An arginine on a loop of archaemetzincin from Haloarcula marismortui sits where the CDR2 and CDR3 loops of a designed nanobody meet, offering both a positive charge and a long side chain to pack against. To one side lies a charged helix, and to the other an exposed strand and a cluster of histidines. All structures and binding effects here are model predictions, so experiments might show something different.

Target sequence: MHVDIVPVGEVSAQVKREASDGLRSVYDCEVSMHEPQSIPAGAYDGDRDQYRAEEFIDLARRVGSGGKNIAITPKDLFYRRRNYVFGLAYLGGSGSVISTYRLQTSSDGGFSNRSAGEIFSQRVRKEVVHEVGHTLGLEHCDNKRCVMNFSPTVRQVDVKEVSLCGSCQRNVL

Starting nanobody: QWQLVESGGGLVQAGGSLRLSCTASGFTFKDSSMGWYRQTAGNEREWVALITDHDKRNYADSVKGRFTISRDNAKNTVYLQMNSLKPEDTAVYYCTATKYRGDIIIAEYWGQGTPVTVSS

A model of the two together, with the target as the first chain:
């Protein structure tokens, strides 16, 4: 299996590294890191001050080589009526996206800067693994420790592991 | 089998109006997000407008104030009213339907397209 990572906007070396390492570790896959892409102009919704997630997925599919494609962006995303999302993916399709915008915790008063950086890195890894999991046909898992558990808040992301549970792992192997 | 059938395209002078229609069958229309994309020759498809299953409407900045999306769930039909048309609105217009479950897109349907030409 081959996964194409498509950075959209300014994506740090840390985020790129966590994304590729997470995918290689969990899915034992080949990973290509593409050149950064410009924010798609038609994705912006001025009333929300946010970007439509589906347009980032479409961009990743155009830039990628026809395998599994994941866009990564620091921009704040929405889809449908939701105020924000961490990611969106096609079930059993070729496209996905994650946003790092809301994965950073700016008010973690109980953590050091190193601890905050480690938490952010783990959130990036978990969200990338989660959305690529959907492209492989995995739905949400009821096991709250599984990376495929539905986690609409960073607190719920922090509770789960980066790995697939045994059941989910059997469904993709 | 599902279908999305667009109609109402054609030739119109700049400043004119057209109303596109898209009639759906073979899936639950009222639960779907409906939308319009357009494509010019040699270019990527671009998003134009969206109407959710709860009538929330969103528009690309290039069409705000000129285009209006609406839906009639009794007729399984979505509409795009296009006013104050410009030559740059010339494109093939595609109707789309999208179904979601949480952060997953579980179905995406596309029509065959209806051409719109705006003469200067």
């Amino acid at each position: 299996m081959h996964v194409d990572i498509v950075p959209v906007g300014e994506v740090s070396a840390q985020v790129k590294r966590e994304a590729s390492d997470g995918l290689r570790s969990v899915y034992d896959c080949e990973v290509s890191m593409h050149e950064p892409q410009s924010i798609p102009a038609g994705a912006y919704d001025g009333d929300r001050d946010q970007y439509r997630a589906e347009e980032f997925i479409d961009l990743a599919r155009r830039v990628g080589s026809g395998g599994k494609n994941i866009a990564i962006t620091p921009k704040d995303l929405f889809y449908r009526r939701r105020n924000y999302v961490f990611g969106l993916a096609y079930l059993g399709g070729s496209g996905s996206v994650i946003s790092t915008y809301r994965l950073q915790t700016s008010s973690d008063g109980g953590f050091s800067n190193r601890s905050a950086g480690e938490i952010f890195s783990q959130r990036v890894r978990k969200e990338v693994v989660h959305e690529v999991g959907h492209t492989l046909g995995l739905e949400h898992c009821d096991n709250k420790r599984c990376v495929m558990n539905f986690s609409p808040t960073v607190r719920q992301v922090d509770v789960k592991e980066v790995s697939l549970c045994g059941s989910c792992q059997r469904n993709v192997l | 089998q599902w279908q999305l059938v667009e109609s109402g395209g054609g030739l119109v002078q700049a400043g004119g109006s057209l109303r596109l229609s898209c009639t759906a069958s073979g899936f639950t229309f009222k639960d779907s997000s409906m939308g319009w994309y357009r494509q010019t020759a040699g270019n990527e498809r671009e998003w134009v407008a969206l109407i959710t299953d709860h009538d929330k409407r969103n528009y690309a900045d290039s069409v705000k104030g000129r285009f209006t999306i609406s839906r009639d769930n009794a007729k399984n039909t979505v509409y795009l009213q296009m006013n104050s048309l410009k030559p740059e609105d010339t494109a093939v217009y595609y109707c789309t339907a999208t179904k979601y479950r949480g952060d997953i897109i579980i179905a995406e349907y596309w029509g065959q397209g209806t051409p719109v030409t705006v003469s200067s």

That arginine is the target's Arg80. In the starting design it is touched by binder Thr52, Asp53 and Tyr100. Binder Asp103 hydrogen-bonds to target His130, His134 and His140, while framework residues Tyr37 and Trp47 meet target Arg52 and Glu55. Each variant is made from, and compared with, the best design so far, called the reference.

Variant K56Y/I104M/E108Q shows a large gain in predicted affinity. Binder Lys56 only grazes target Arg48 and Arg81, whereas Tyr56 hydrogen-bonds to Arg48 and lies against Arg80 and Arg81. An aromatic ring plausibly suits these arginines better than another positive charge. Met104 keeps the isoleucine's contacts with target Leu91 and His134 but leaves His140, and Gln108 meets target Tyr90 as the glutamate does. Elsewhere, binder Ile106 reaches target Leu91 and binder His54 loses target Arg81. No single replacement can be credited, and all three enter the reference.

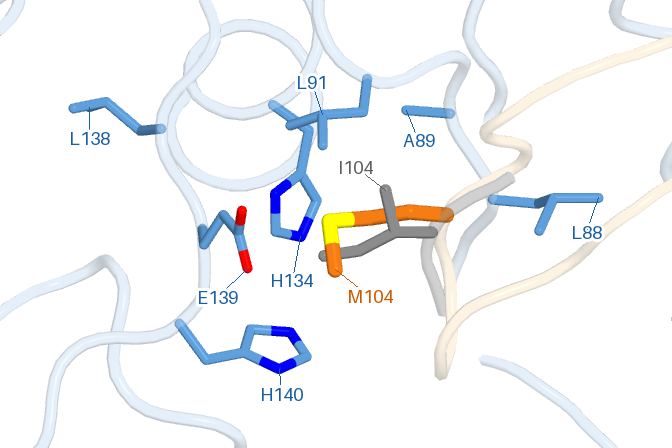
I104M near target Leu91, His134 and His140, with the old side chain gray, the new one orange and target residues blue. In every panel, a dashed line is a polar contact in that particular model; the text counts only contacts that most of the models share.

Consider H54D. Relative to the reference, predicted affinity is raised. Binder His54, in CDR2, has no steady partner by now, while aspartate forms a salt bridge with target Arg81. Matching the charge of this basic loop is the likely benefit, and Asp54 is carried forward.

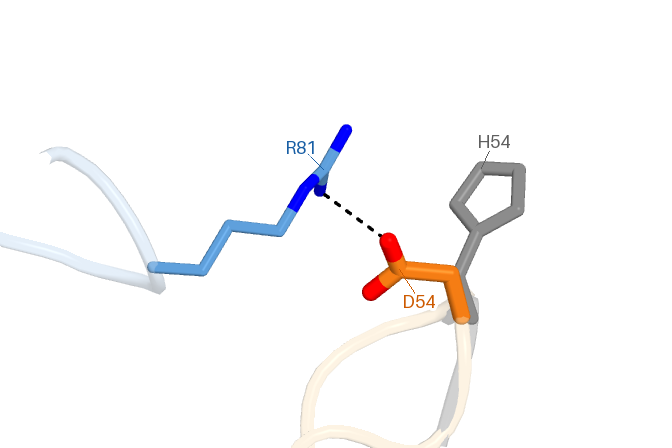
H54D beside target Arg81.

For F29I/A107G/Q108E, the prediction is that binding goes down. Binder positions 29 and 107 make no lasting target contact before or after. Glu108 still meets target Tyr90 and adds a salt bridge to Arg61, but comes close to the negative Asp58. Repulsion, looser CDR1 packing or a more flexible CDR3 could each contribute. The reference stands.

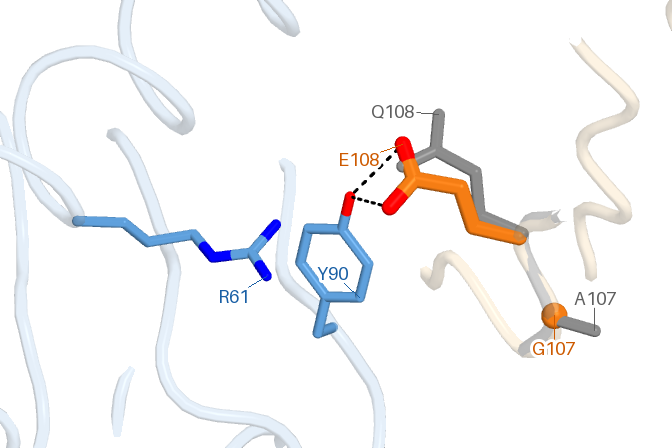
Q108E and A107G with target Arg61 and Tyr90.

Should the binder carry N58A, its affinity is expected to rise slightly. Asn58, in CDR2, hydrogen-bonds to target Asp45 and rests on Phe78, and alanine scarcely reaches either. The contacts do not explain the small gain, but Ala58 joins the reference.

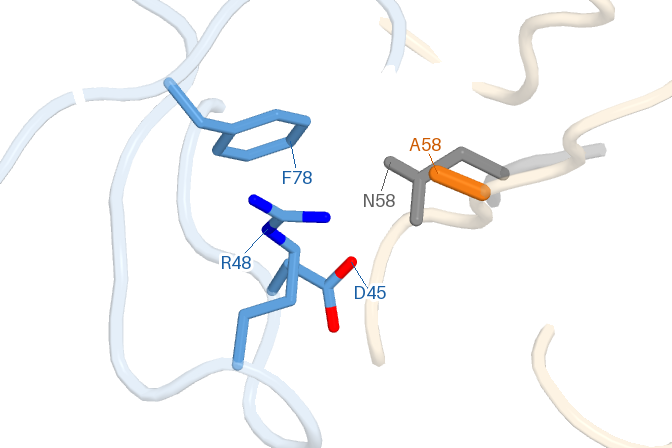
N58A with target Asp45, Arg48 and Phe78.

Modelling Q108I suggests poorer binding. In CDR3, the glutamine's hydrogen bond to target Tyr90 gives way to nonpolar packing on the same residue. The polar contact seems to be worth more, even though binder Tyr56 also picks up target Arg82. Gln108 stays.

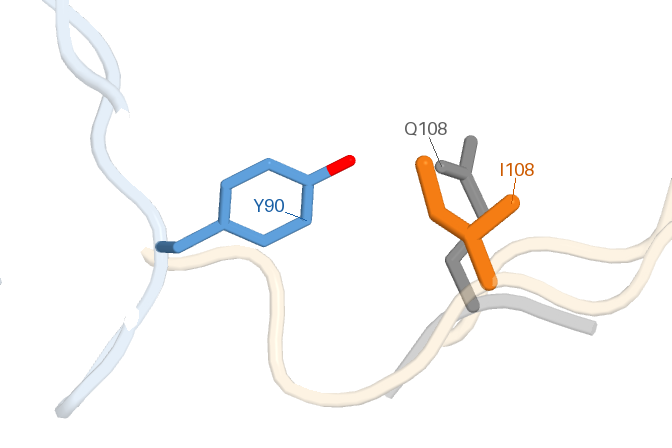
Q108I beside target Tyr90.

In the Y59R variant, the predicted interaction is weakened. Binder Tyr59, at the end of CDR2, only brushes target Asp45, and arginine finds no stable partner. Binder Tyr56 gains target Phe78, and binder Asp61 is no longer close to the like charge of Asp45, neither of which accounts for a loss. The replacement is dropped.

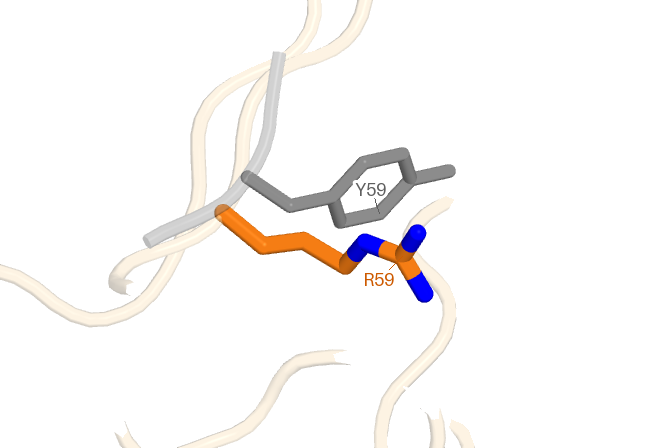
Y59R, with no target residue near enough to draw.

Variant T52L shows a loss in predicted affinity. Binder Thr52 rests against target Arg80, and leucine extends that packing to Arg81. However, binder Tyr56 loses target Arg80, Tyr100 loses target Leu88, and Asp103 loses its backbone pairing with target Ala89. The larger side chain may crowd its neighbors out of place, so Thr52 remains.

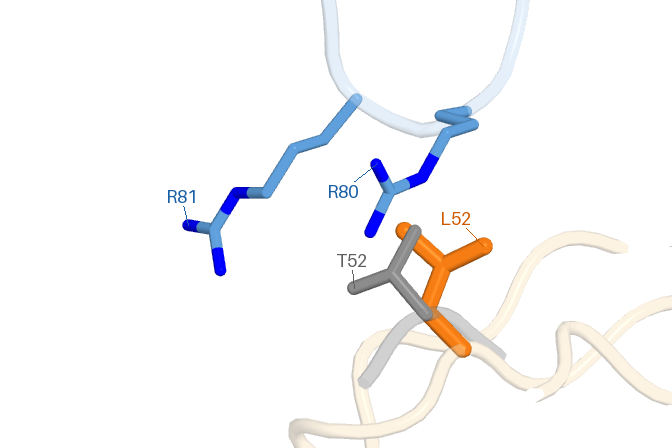
T52L with target Arg80 and Arg81.

Consider M104K. Against the reference, computed affinity is lowered. Like methionine, the lysine lies along target Leu91 and His134, and it turns the packing contact with Glu139 into a salt bridge. Yet binder Gly102 and Asp103 lose their backbone hydrogen bonds to target Tyr79, and Tyr100 comes away from target Leu88. The new charge pair may come at the cost of how well CDR3 is seated. Met104 is kept.

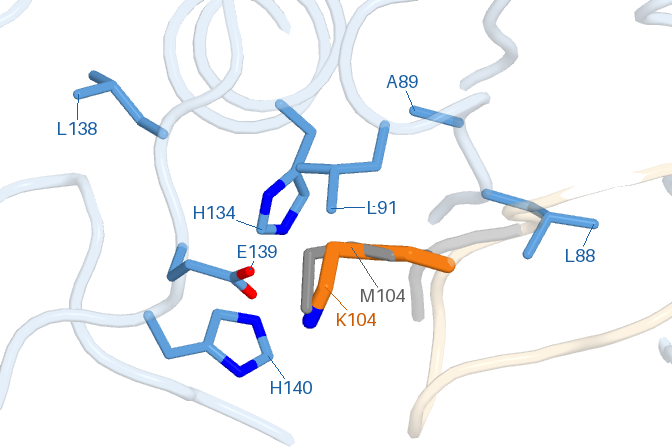
M104K near target Leu91, His134 and Glu139.

For L50E/Y59R/G102I, the prediction is that binding stays about flat. Binder Leu50 leans on target Arg52, whereas glutamate forms salt bridges with Arg52 and Arg80 while approaching the target's negative Glu54. Arg59 again has no partner. Ile102 touches target Phe150 but gives up the glycine's backbone hydrogen bond to Tyr79, and binder Asp53 loses its salt bridge to Arg80. Since Y59R alone is unfavorable, the other two together may offset it. None is adopted.

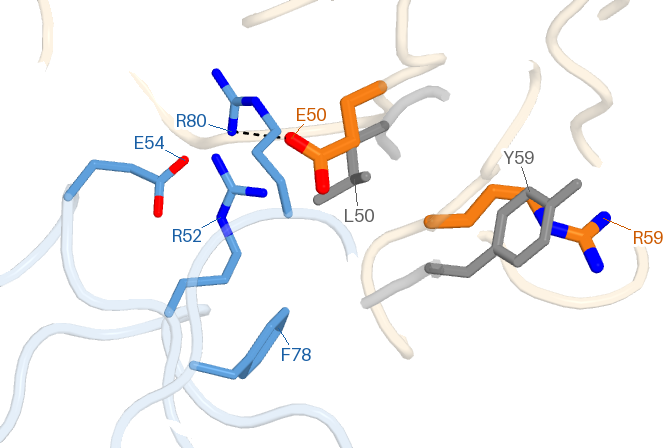
L50E and Y59R with target Arg52, Glu54, Phe78 and Arg80.

Should the binder carry Y100D, its affinity is expected to fall. Tyr100, in CDR3, hydrogen-bonds to target Glu54 and fits against Tyr79, Arg80 and Leu88. Aspartate gains a hydrogen bond to Tyr79 and a salt bridge to Arg80, but lacks the Glu54 and Leu88 contacts, and binder Tyr37 loses its hydrogen bond to target Arg52. A complementary charge apparently cannot make up for the ring. The reference keeps Tyr100.

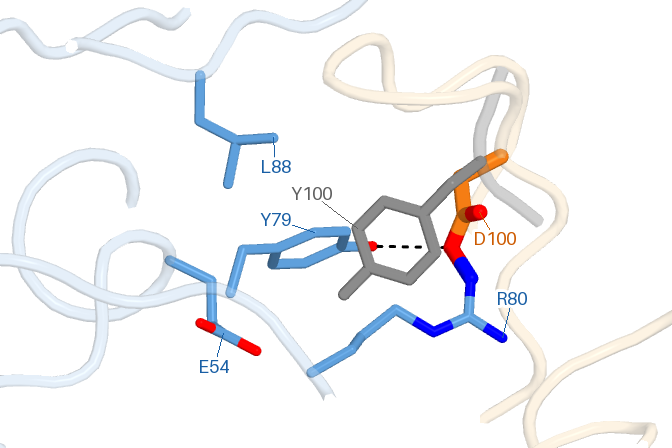
Y100D with target Glu54, Tyr79, Arg80 and Leu88.

Modelling I105Y suggests far poorer binding. Binder Ile105 nestles against target Leu88 and Tyr90 while its backbone pairs with Ala89 and Leu91, as neighboring strands do in a sheet. The variant cannot be placed reliably on the target, so its contacts are unknown. Tyrosine may simply be too bulky to allow that pairing. Ile105 is retained.

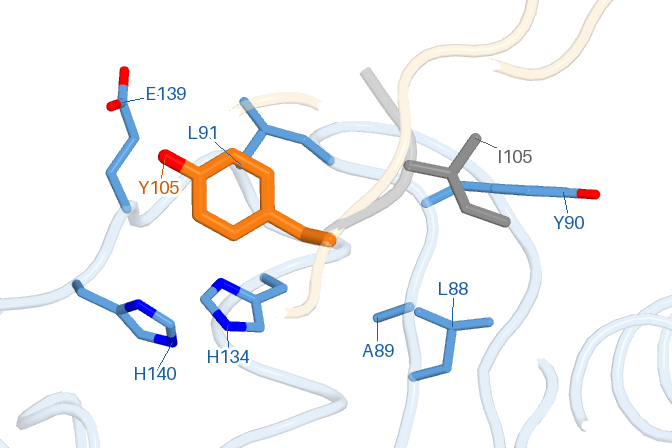
I105Y by the target segment from Leu88 to Leu91.

In the D31N/S33A/D53S variant, the predicted interaction is roughly preserved. In CDR1, position 31 has no steady target contact either way, and Ala33 gives up only a glancing touch on target Arg80. Ser53 loses the aspartate's salt bridge to Arg80, while binder Asp54 gains a backbone hydrogen bond to target Arg81. The lost bridge thus appears dispensable or compensated. The reference is unchanged.

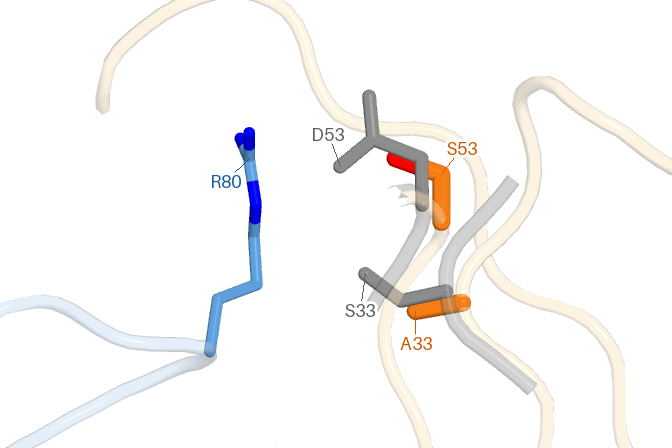
D53S and S33A with target Arg80.

Variant T52L/A58N/Y100F shows essentially no change in predicted affinity. Leu52 touches target Arg80 as threonine does, and Asn58 restores the hydrogen bond to target Asp45. Phe100 stays against target Tyr79 and Arg80 but loses Glu54 and Leu88. Because T52L alone is unfavorable and A58N undoes a slight gain, phenylalanine seems well tolerated, at least in this combination. The variant is not carried forward.

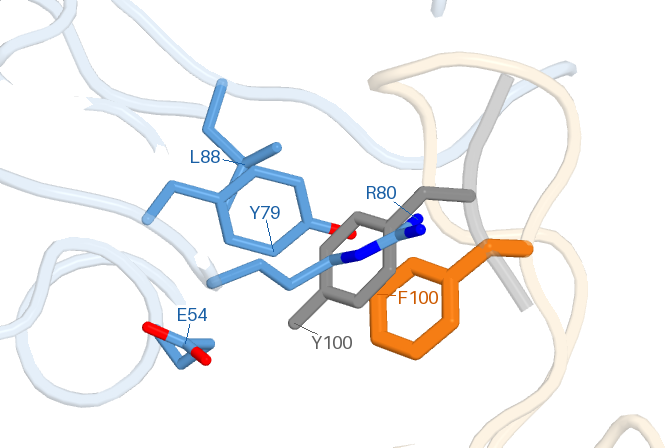
Y100F with target Glu54, Tyr79, Arg80 and Leu88.

Consider T28S/M34L/Q108E. Relative to the reference, predicted affinity is lowered. Neither CDR1 position engages the target, and Glu108 keeps the hydrogen bond to target Tyr90 and adds packing, so the contacts offer no clear cause. Both variants that restore Glu108 do worse, which hints that a neutral amide is preferred, though neither isolates it. The reference stands.

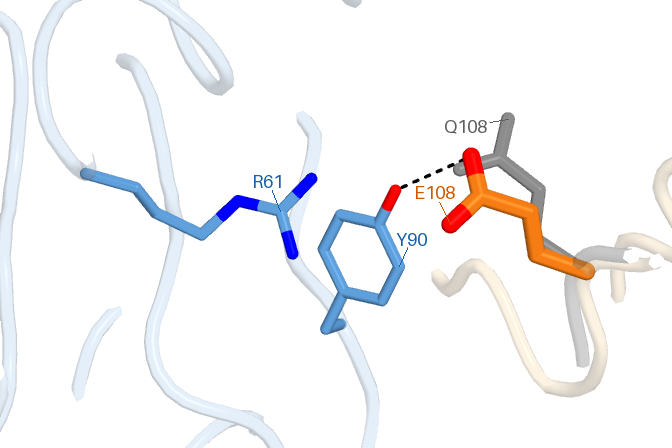
Q108E with target Arg61 and Tyr90.

For Y100L, the prediction is that binding drops sharply. Leucine still touches target Tyr79 and Arg80 but loses Glu54 and Leu88, and binder Tyr37 loses its hydrogen bonds to target Arg52 and Glu55. The phenylalanine variant also lacks the Glu54 and Leu88 contacts without such a penalty. The likelier need is therefore a flat aromatic ring, which may also help keep the framework in position. Tyr100 stays.

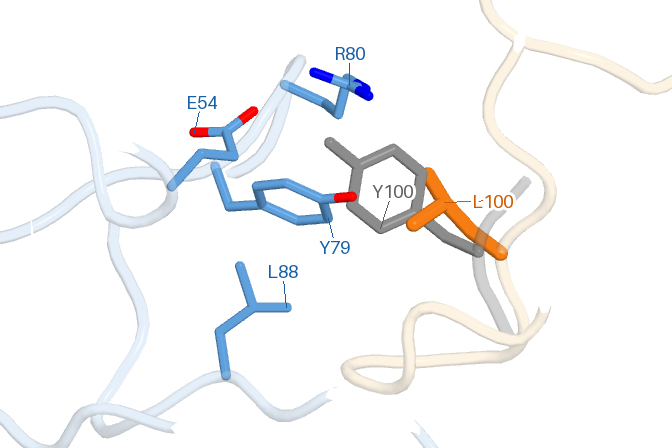
Y100L with target Glu54, Tyr79, Arg80 and Leu88.

The best design overall carries H54D/K56Y/N58A/I104M/E108Q. It is predicted to bind far better than the start, with a confidently modelled interface.

Final nanobody: QWQLVESGGGLVQAGGSLRLSCTASGFTFKDSSMGWYRQTAGNEREWVALITDDDYRAYADSVKGRFTISRDNAKNTVYLQMNSLKPEDTAVYYCTATKYRGDMIIAQYWGQGTPVTVSS

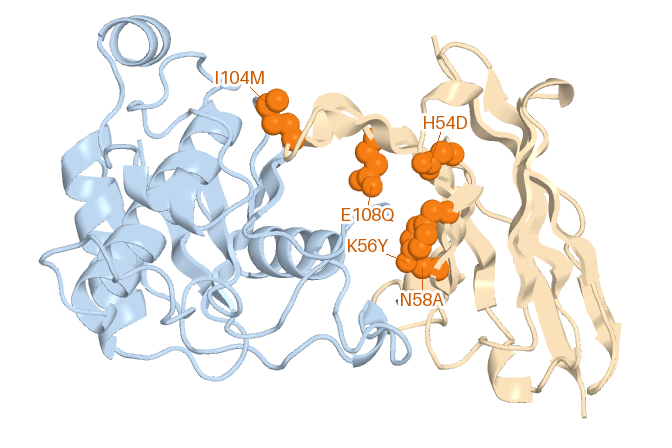
The final complex, with the target pale blue, the binder pale orange and side chains that differ from the start as orange spheres.

The predictions favor a binder whose CDR3 lies closely along the target's strand, with an aromatic ring at 100, isoleucine at 105, methionine over lysine at 104, and glutamine at 108 facing target Tyr90. Binder Asp103 at the histidines and framework Tyr37 and Trp47 also carry the interface, although no variant replaces them. In CDR2, the favored design meets target Arg80 and Arg81 with a compact threonine at 52, an acid at 54 and tyrosine at 56, and has a small alanine at 58. The changes to avoid are a nonaromatic residue at 100, a bulky ring at 105, isoleucine at 108, and leucine at 52 or arginine at 59 on their own. A new salt bridge is no assurance of better predicted binding, particularly when it displaces existing packing or backbone hydrogen bonds.